The target is an archease domain-containing protein from Thermosipho.

Target sequence: MYREIDHTADIAFEIVNDTFLGLLEDILKIIHDTYKVENINCNIAKVQEYDIKENEDGVFDIVNDWIAAIELGYFPVKIEKDKKYKTTFCSYSKIEGETFKALTYHNLKIEKKANKLSIKVVFDI

Starting minibinder: ESERLKWVKSVANSGISGFRIVVKALYALYKEMRIQQRLLSREEFKKLWPEYRKLIRKFKKRVSKYKNPEEKERAERAISQAEALMQ

The predicted pose of the binder on its target:
């Protein structure tokens, strides 16, 4: 007899903000506070645009792009909305802190209450 | 070949069907695809699509048998996101 057991560590956050962009900015801050990146150089910068809906799938898409780009040496420094969402990435030399493997779909739901948006984000580490 | 993709393949080829391992492999596959999409031209990236579709088909087969509707939906959404990268 066997059963699957959960051995993987997960980290979860709850975020409240006025706008969808604000939710993404707060998720970006979580990444900045977690990854502890050294020597960000914005003279070497790239911009990624996203064609997303302002929903949970859009959050999944953008945030997992950030996680992938970091493995390639590009750290997300700004998320903004012009006509489309776009992230500015800058190069970096070193990461000292923890990193995330992925943003998961676990409990990933945007809720609207009294003109505020909230989301729970669960990362695999 | 990255260690990430090797692990995804090992899960795909293993017969392991448990939701938590499969969904983590799907997230790993998605990240691998994002990385290759950034590193390669679109034409070179497309050459990897047969391999990715093969892996996705193996995971879809297991996910199709899940009885927990919430777990099944979460795995299906991860699959859909990976498939969208191949459009």
């Amino acid at each position: 007899m066997y059963r699957e057991i959960d051995h993987t560590a997960d980290i979860a956050f709850e975020i409240v903000n006025d706008t969808f962009l604000g939710l993404l900015e707060d998720i970006l801050k979580i990444i900045h506070d977690t990854y502890k990146v050294e020597n960000i150089n914005c003279n070497i910068a790239k911009v990624q645009e996203y064609d997303i809906k302002e929903n949970e799938d859009g959050v999944f898409d953008i945030v997992n792009d950030w996680i992938a780009a970091i493995e390639l040496g590009y750290f997300p420094v700004k998320i903004e909305k012009d006509k489309k969402y776009k992230t500015t990435f800058c190069s970096y030399s070193k990461i000292e802190g923890e990193t995330f493997k992925a943003l998961t779909y676990h409990n990933l739901k945007i809720e609207k209450k009294a003109n505020k948006l909230s989301i729970k984000v669960v990362f695999d580490i | 070949e990255s260690e990430r993709l090797k692990w995804v393949k090992s899960v795909a080829n293993s017969g392991i069907s448990g939701f938590r391992i499969v969904v983590k492999a799907l997230y790993a596959l998605y990240k691998e695809m994002r990385i290759q999409q950034r590193l390669l031209s679109r034409e070179e990236f497309k050459k990897l699509w047969p391999e990715y579709r093969k892996l996705i088909r193996k995971f879809k087969k297991r996910v199709s048998k899940y009885k927990n509707p919430e777990e099944k939906e979460r795995a299906e959404r991860a699959i859909s996101q990976a498939e969208a990268l191949m459009q």

All structures and binding outcomes here are computational estimates, and none has been measured.

The first design makes two changes in the binder's second helix, Tyr27 to Trp and Tyr30 to Leu. Tyr27 rests against the target's Phe60, Ala102 and Thr104 and hydrogen-bonds to the backbone of its Tyr105. Tyr30 touches target Phe60 and Asn64 and hydrogen-bonds to Asp61. The pair yields a binder predicted to grip far less firmly than the starting one. No reliable bound arrangement emerges, so the damage can't be traced to either change.

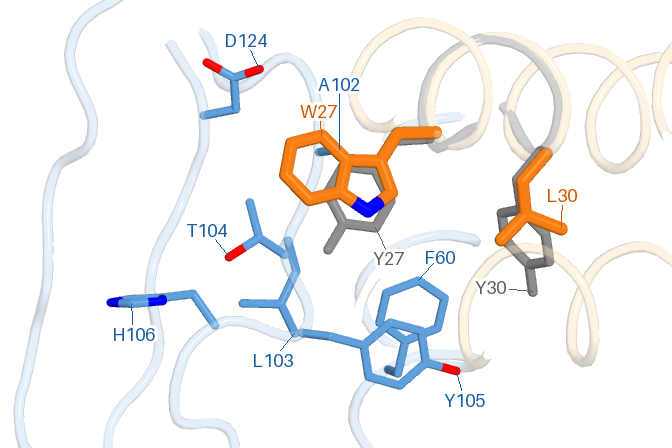
Tyr27 to Trp near target Phe60, Ala102, Thr104 and Tyr105, with the old side chain gray, the new one orange and target residues blue. In every panel, a dashed line is a polar contact in that particular model; the discussion ignores those that don't recur across predictions.

Back on the starting sequence, Gln81 to Leu alters the binder's fourth helix. The glutamine lies against target Phe60 and Tyr105, with hydrogen bonds to Tyr105 and the backbone of Asp57. Following this change, the complex is predicted to be much less stable. Its structure is too uncertain to read, but leucine's side chain cannot form those hydrogen bonds, which may be the cost.

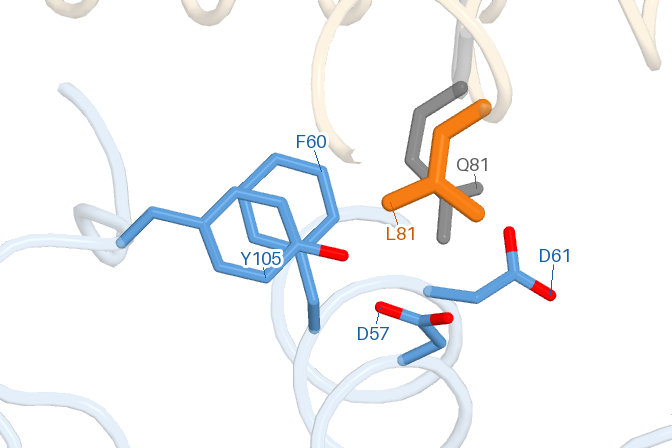
Gln81 to Leu beside target Asp57, Phe60, Asp61 and Tyr105.

Next, binder Tyr27 to Ile replaces the ring that sits among target Phe60, Ala102 and Thr104. This binder is expected to underperform the current lead, still the starting design, by a wide margin. It finds no convincing placement on the target. Isoleucine is shorter and has no hydroxyl, so it plausibly gives up both packing and the bond to the target backbone.

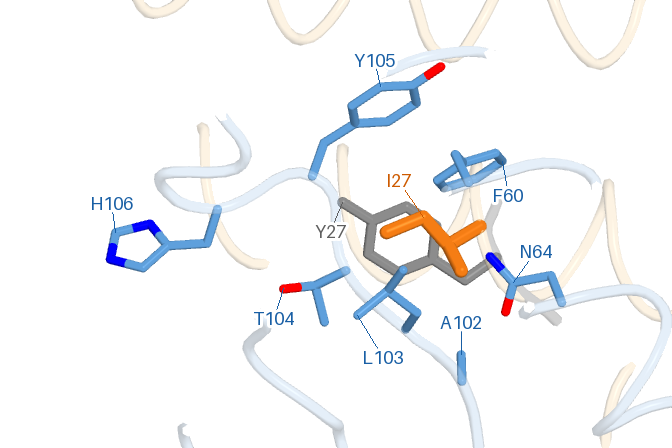
Tyr27 to Ile among target Phe60, Ala102, Thr104 and Tyr105.

Lys24 to Glu and Leu39 to Met come together in the binder's second helix. Lys24 forms a salt bridge with target Asp124, while Leu39 touches target Leu72. The combination is computed to reduce affinity sharply, and it leaves no trustworthy contacts to inspect. Repulsion between the new glutamate and Asp124 is a natural suspect, though the methionine could also contribute.

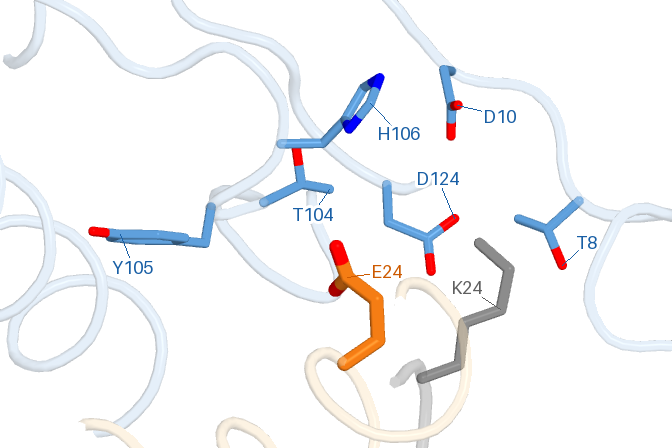
Lys24 to Glu near target Thr8, Asp10 and Asp124.

Binder Tyr30 to Thr shrinks the residue that meets target Phe60, Asn64 and Asp61. With threonine present, predicted binding appears greatly diminished, and the binder has no well-defined position. Threonine branches close to the backbone, which helices tend to dislike, and that may compound the loss of the tyrosine's contacts.

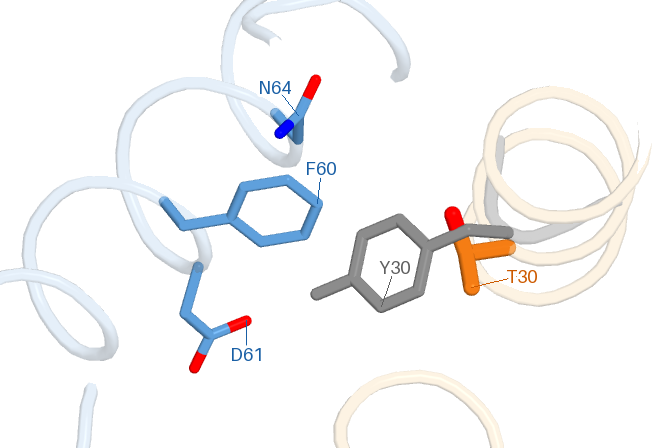
Tyr30 to Thr opposite target Phe60, Asp61 and Asn64.

The next design pairs Trp49 to Phe with Arg74 to Glu. Trp49, in the binder's third helix, has no lasting contact with the target. Arg74, in the fourth, leans on the target loop at Tyr105 and His106 and hydrogen-bonds to the histidine. The resulting binder is predicted to grip more firmly, and it becomes the current lead with both changes kept.

Glu74 makes the same contacts as the arginine, and Phe49 stays out of the interface. A few contacts elsewhere even disappear, including the hydrogen bond from binder Tyr30 to target Asp61. The contacts don't explain the gain, and neither change can claim it alone.

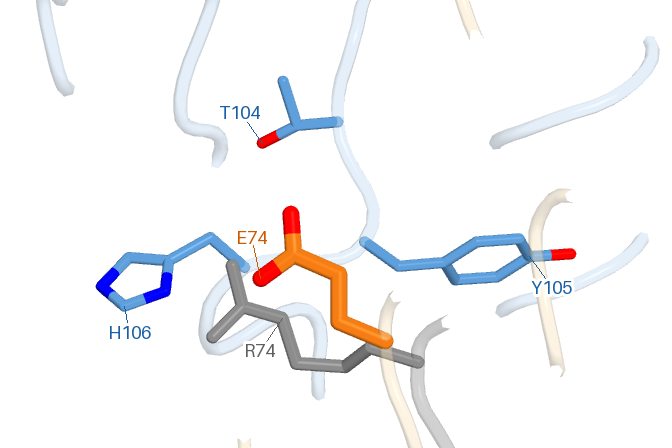
Arg74 to Glu beside target Thr104, Tyr105 and His106.

On this new background, binder Gln81 to Arg replaces a residue that touches target Phe60 and Tyr105 and hydrogen-bonds to the latter. Following the change, the modelled complex is far more stable, and Arg81 is carried forward.

The arginine lies along target Asp57, Phe60 and Tyr105 and forms a salt bridge with Asp61. Binder Tyr30 regains its bond to Asp61, while binder Arg34 loses its bridge there and Glu74 its bond to target His106. Arginine probably suits this spot because its long stem can cover aromatic rings while its charged tip meets the neighboring acids. Leucine, tried earlier, offers only the greasy part.

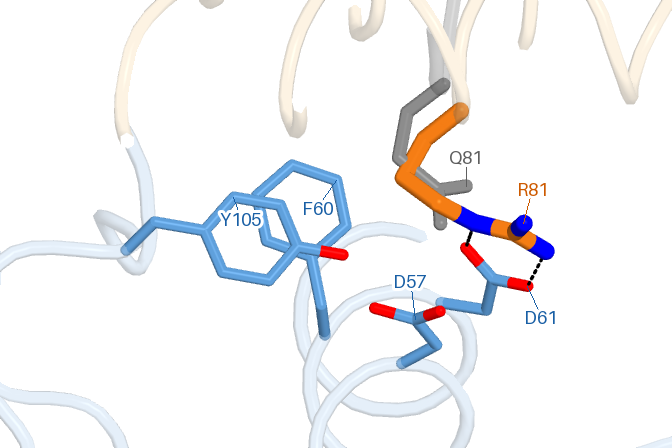
Gln81 to Arg with target Asp57, Phe60, Asp61 and Tyr105.

Two binder arginines change next, Arg34 to Lys and Arg77 to Leu. Arg34, in the second helix, pairs with target Asp65. Arg77, in the fourth, pairs with target Asp57 and rests on Tyr105. The binder bearing both is predicted to fall far short of the current lead. Lys34 preserves its salt bridge, whereas Leu77 keeps only the contact with Tyr105. The missing charge at 77 is the likelier cause, though this design doesn't isolate it.

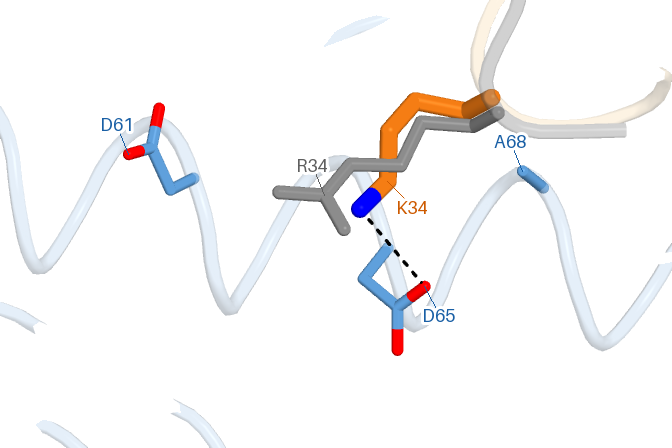
Arg34 to Lys facing target Asp61, Asp65 and Ala68.

Binder Glu74 to Leu puts a hydrophobic side chain where glutamate touches target Tyr105 and His106. The change is computed to reduce affinity. Leucine still reaches Tyr105 but loses His106, suggesting that a polar group is a better neighbor for the histidine.

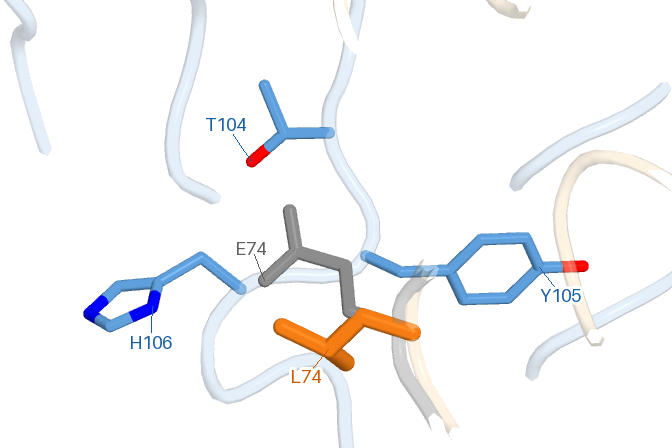
Glu74 to Leu next to target Thr104, Tyr105 and His106.

Arg42 to Lys falls in the binder's third helix, at a residue with no persistent target contact. In its presence, predicted binding appears essentially unaffected, and the current lead stays. The lysine doesn't engage the target either, so a swap that preserves charge probably has little to disturb.

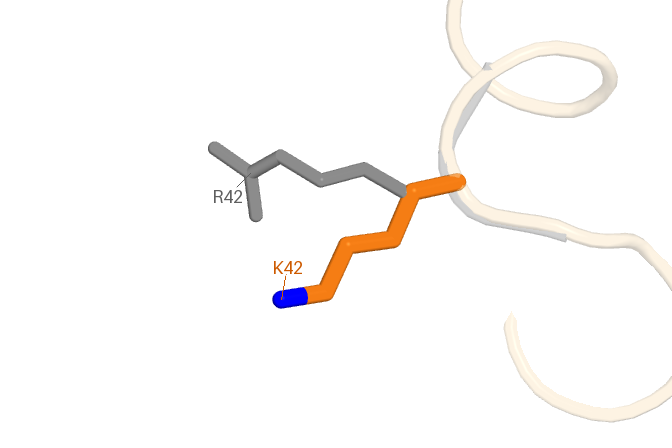
Arg42 to Lys, with no target residue close enough to draw.

Another design combines Lys31 to Arg with Arg77 to Lys. Binder Lys31, in the second helix, touches target Ala68 and Lys101, bridges to Glu71 and bonds to the Lys101 backbone. Binder Arg77 holds target Asp57 and Tyr105. These changes yield a binder expected to grip about as firmly as the current lead, and neither is kept.

Arg31 retains the bridge and backbone bond, shifts its packing to target Ile67 and adds a bond to the Phe100 backbone. Lys77 keeps the arginine's partners. Both sites seem to accept either positive residue.

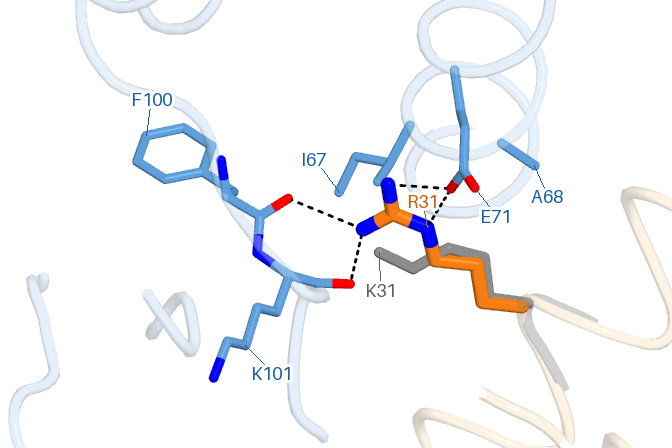
Lys31 to Arg among target Ile67, Ala68, Glu71, Phe100 and Lys101.

Binder Tyr30 to Asn revisits the tyrosine that touches target Phe60 and Asn64 and bonds to Asp61. Afterward, the complex is predicted to be about equally stable, so the current lead keeps its tyrosine.

Asn30 touches only Phe60, but binder Arg34 picks up target Asp61 and Asn64, which may compensate even as binder Lys31 loses some contacts. Threonine fared much worse here, though in the starting sequence. The difference could lie in the side chain or in the support of the changes adopted since.

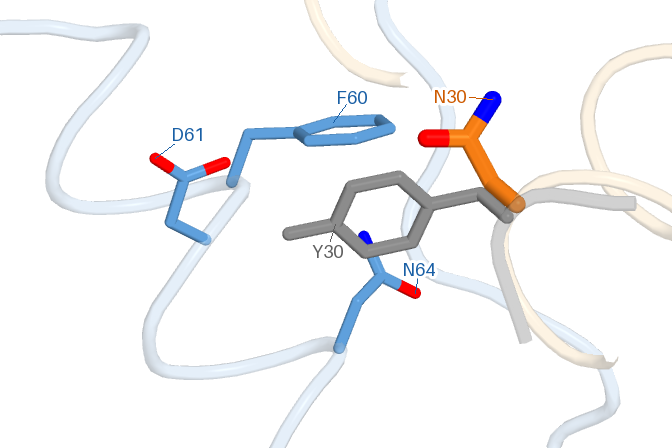
Tyr30 to Asn beside target Phe60, Asp61 and Asn64.

Tyr27 to Ile now returns alongside Glu74 to Asp. Binder Tyr27 contacts target Phe60, Ala102, Thr104 and the Tyr105 backbone, while binder Glu74 touches Tyr105 and His106. In the predictions, this binder badly underperforms the current lead. Ile27 loses Ala102 and the backbone bond, and Asp74 loses His106. Both replacements may simply be too short, although their shares of the loss can't be separated.

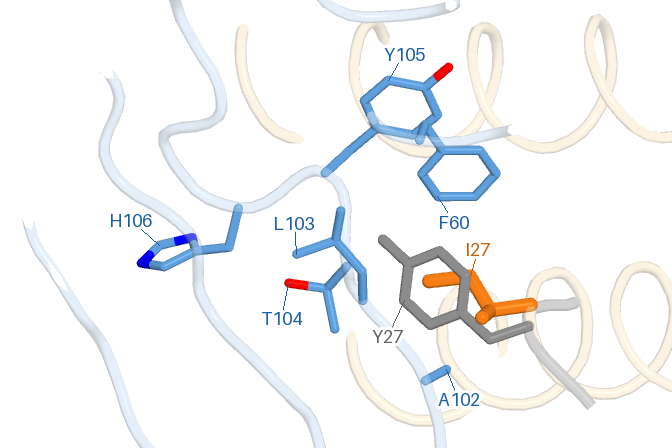
Tyr27 to Ile near target Phe60 and the stretch from Ala102 to His106.

Glu74 to Arg and Arg81 to Lys both alter the binder's fourth helix. Glu74 sits against target Tyr105 and His106, and Arg81 spans target Asp57, Phe60 and Tyr105 while bridging to Asp61. Together they are computed to lower affinity greatly.

Yet Lys81 keeps all those partners, and Arg74 hydrogen-bonds to His106, though it leaves Tyr105. Such modest shifts explain little of the drop. Arginine's broad, flat tip may matter at 81, or glutamate's charge at 74, or both.

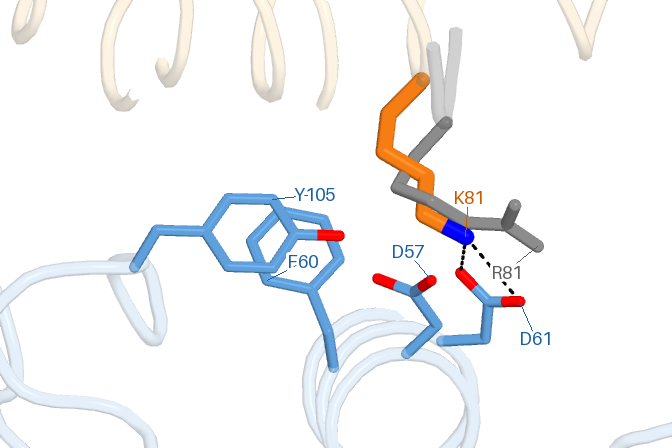
Arg81 to Lys against target Asp57, Phe60, Asp61 and Tyr105.

Binder Arg77 to Tyr puts a ring in place of the side chain that bridges to target Asp57 and touches Tyr105. With this change, modelled binding appears strongly diminished. Tyr77 hydrogen-bonds to Asp57 and nestles against it, Phe60 and Tyr105, but the salt bridge is gone and binder Arg81 loses touch with Tyr105. Extra packing apparently doesn't make up for the positive charge, a reading that also fits the leucine and lysine designs.

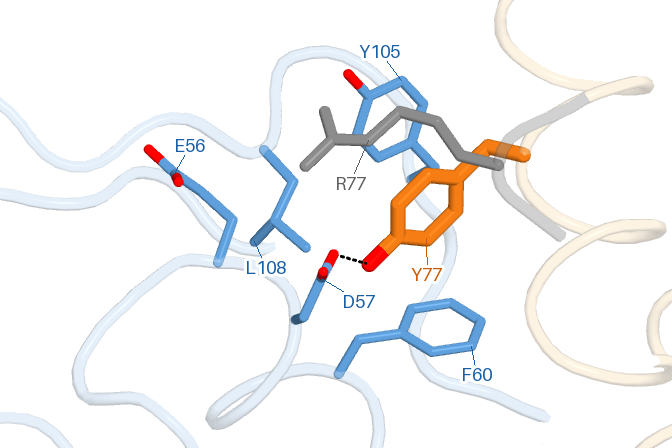
Arg77 to Tyr near target Glu56, Asp57, Phe60 and Tyr105.

In the binder's second helix, Arg38 to Trp replaces a residue that bridges to target Asp65 and touches Ala69, Leu72 and Phe89. This yields a binder predicted to grip more firmly, and it becomes the current lead.

Tryptophan keeps those nonpolar contacts, extends to target Lys46, Gln48 and Tyr74, and hydrogen-bonds to Asp65. Its large ring likely covers this mostly hydrophobic patch more fully, while its NH still gives the aspartate a partner.

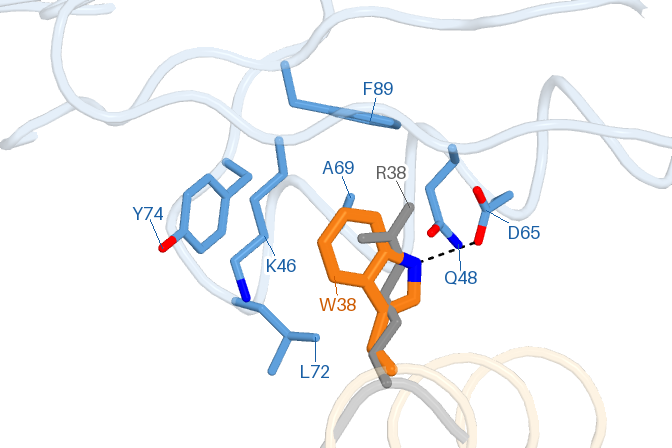
Arg38 to Trp among target Lys46, Gln48, Asp65, Ala69, Leu72, Tyr74 and Phe89.

Binder Arg77 to Lys is then tried alone, at the contact with target Asp57 and Tyr105. The resulting complex is predicted to be about as stable as the current lead's, so arginine stays. Lysine preserves both the salt bridge and the packing, supporting the idea that charge matters more here than the shape of the tip.

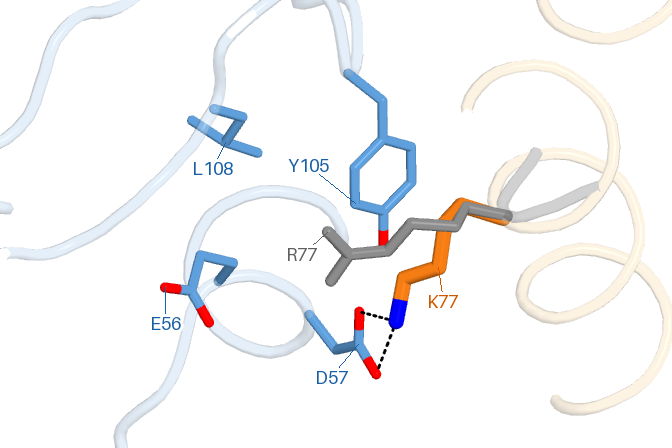
Arg77 to Lys beside target Glu56, Asp57, Tyr105 and Leu108.

The best design overall carries Arg38 to Trp, Trp49 to Phe, Arg74 to Glu and Gln81 to Arg. It is predicted to bind far better than the starting design, through a confidently modelled interface.

Final minibinder: ESERLKWVKSVANSGISGFRIVVKALYALYKEMRIQQWLLSREEFKKLFPEYRKLIRKFKKRVSKYKNPEEKEEAERAISRAEALMQ

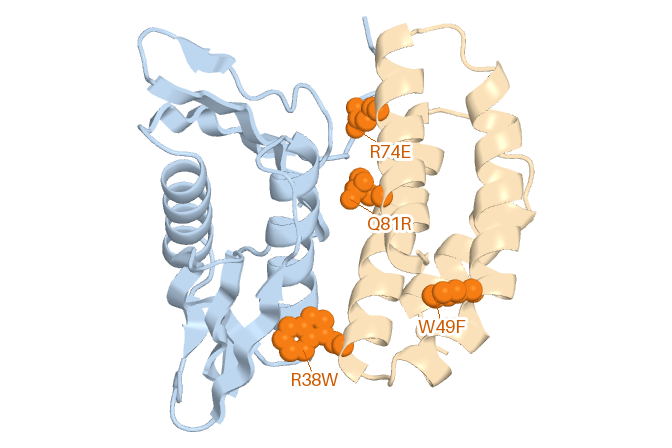
The whole final complex, with the target pale blue, the binder pale orange and side chains that differ from the start as orange spheres.

For this target, the predictions favor a binder whose fourth helix brings long, positive side chains to the acidic and aromatic patch of target Asp57, Phe60, Asp61 and Tyr105. That means arginine at binder position 81, and arginine or lysine at 77. At 74, beside target His106, the best designs carry glutamate.

Along the binder's second helix, they favor tyrosine at 27 to reach the target's Tyr105 backbone, and tryptophan at 38 to cover the patch around target Leu72, Tyr74 and Phe89. Positive residues at binder positions 24, 31 and 34 meet target Asp124, Glu71 and Asp65, while binder Ile35 and Leu39 supply hydrophobic contact with target Leu72, though none of these is tested alone. Binder position 30 accepts tyrosine or asparagine in the improved background.

The predictions argue against shortening binder residues 27 or 74, removing the positive charge at 77, or placing leucine at 81 or threonine at 30. An acid facing target Asp124 is probably best avoided too.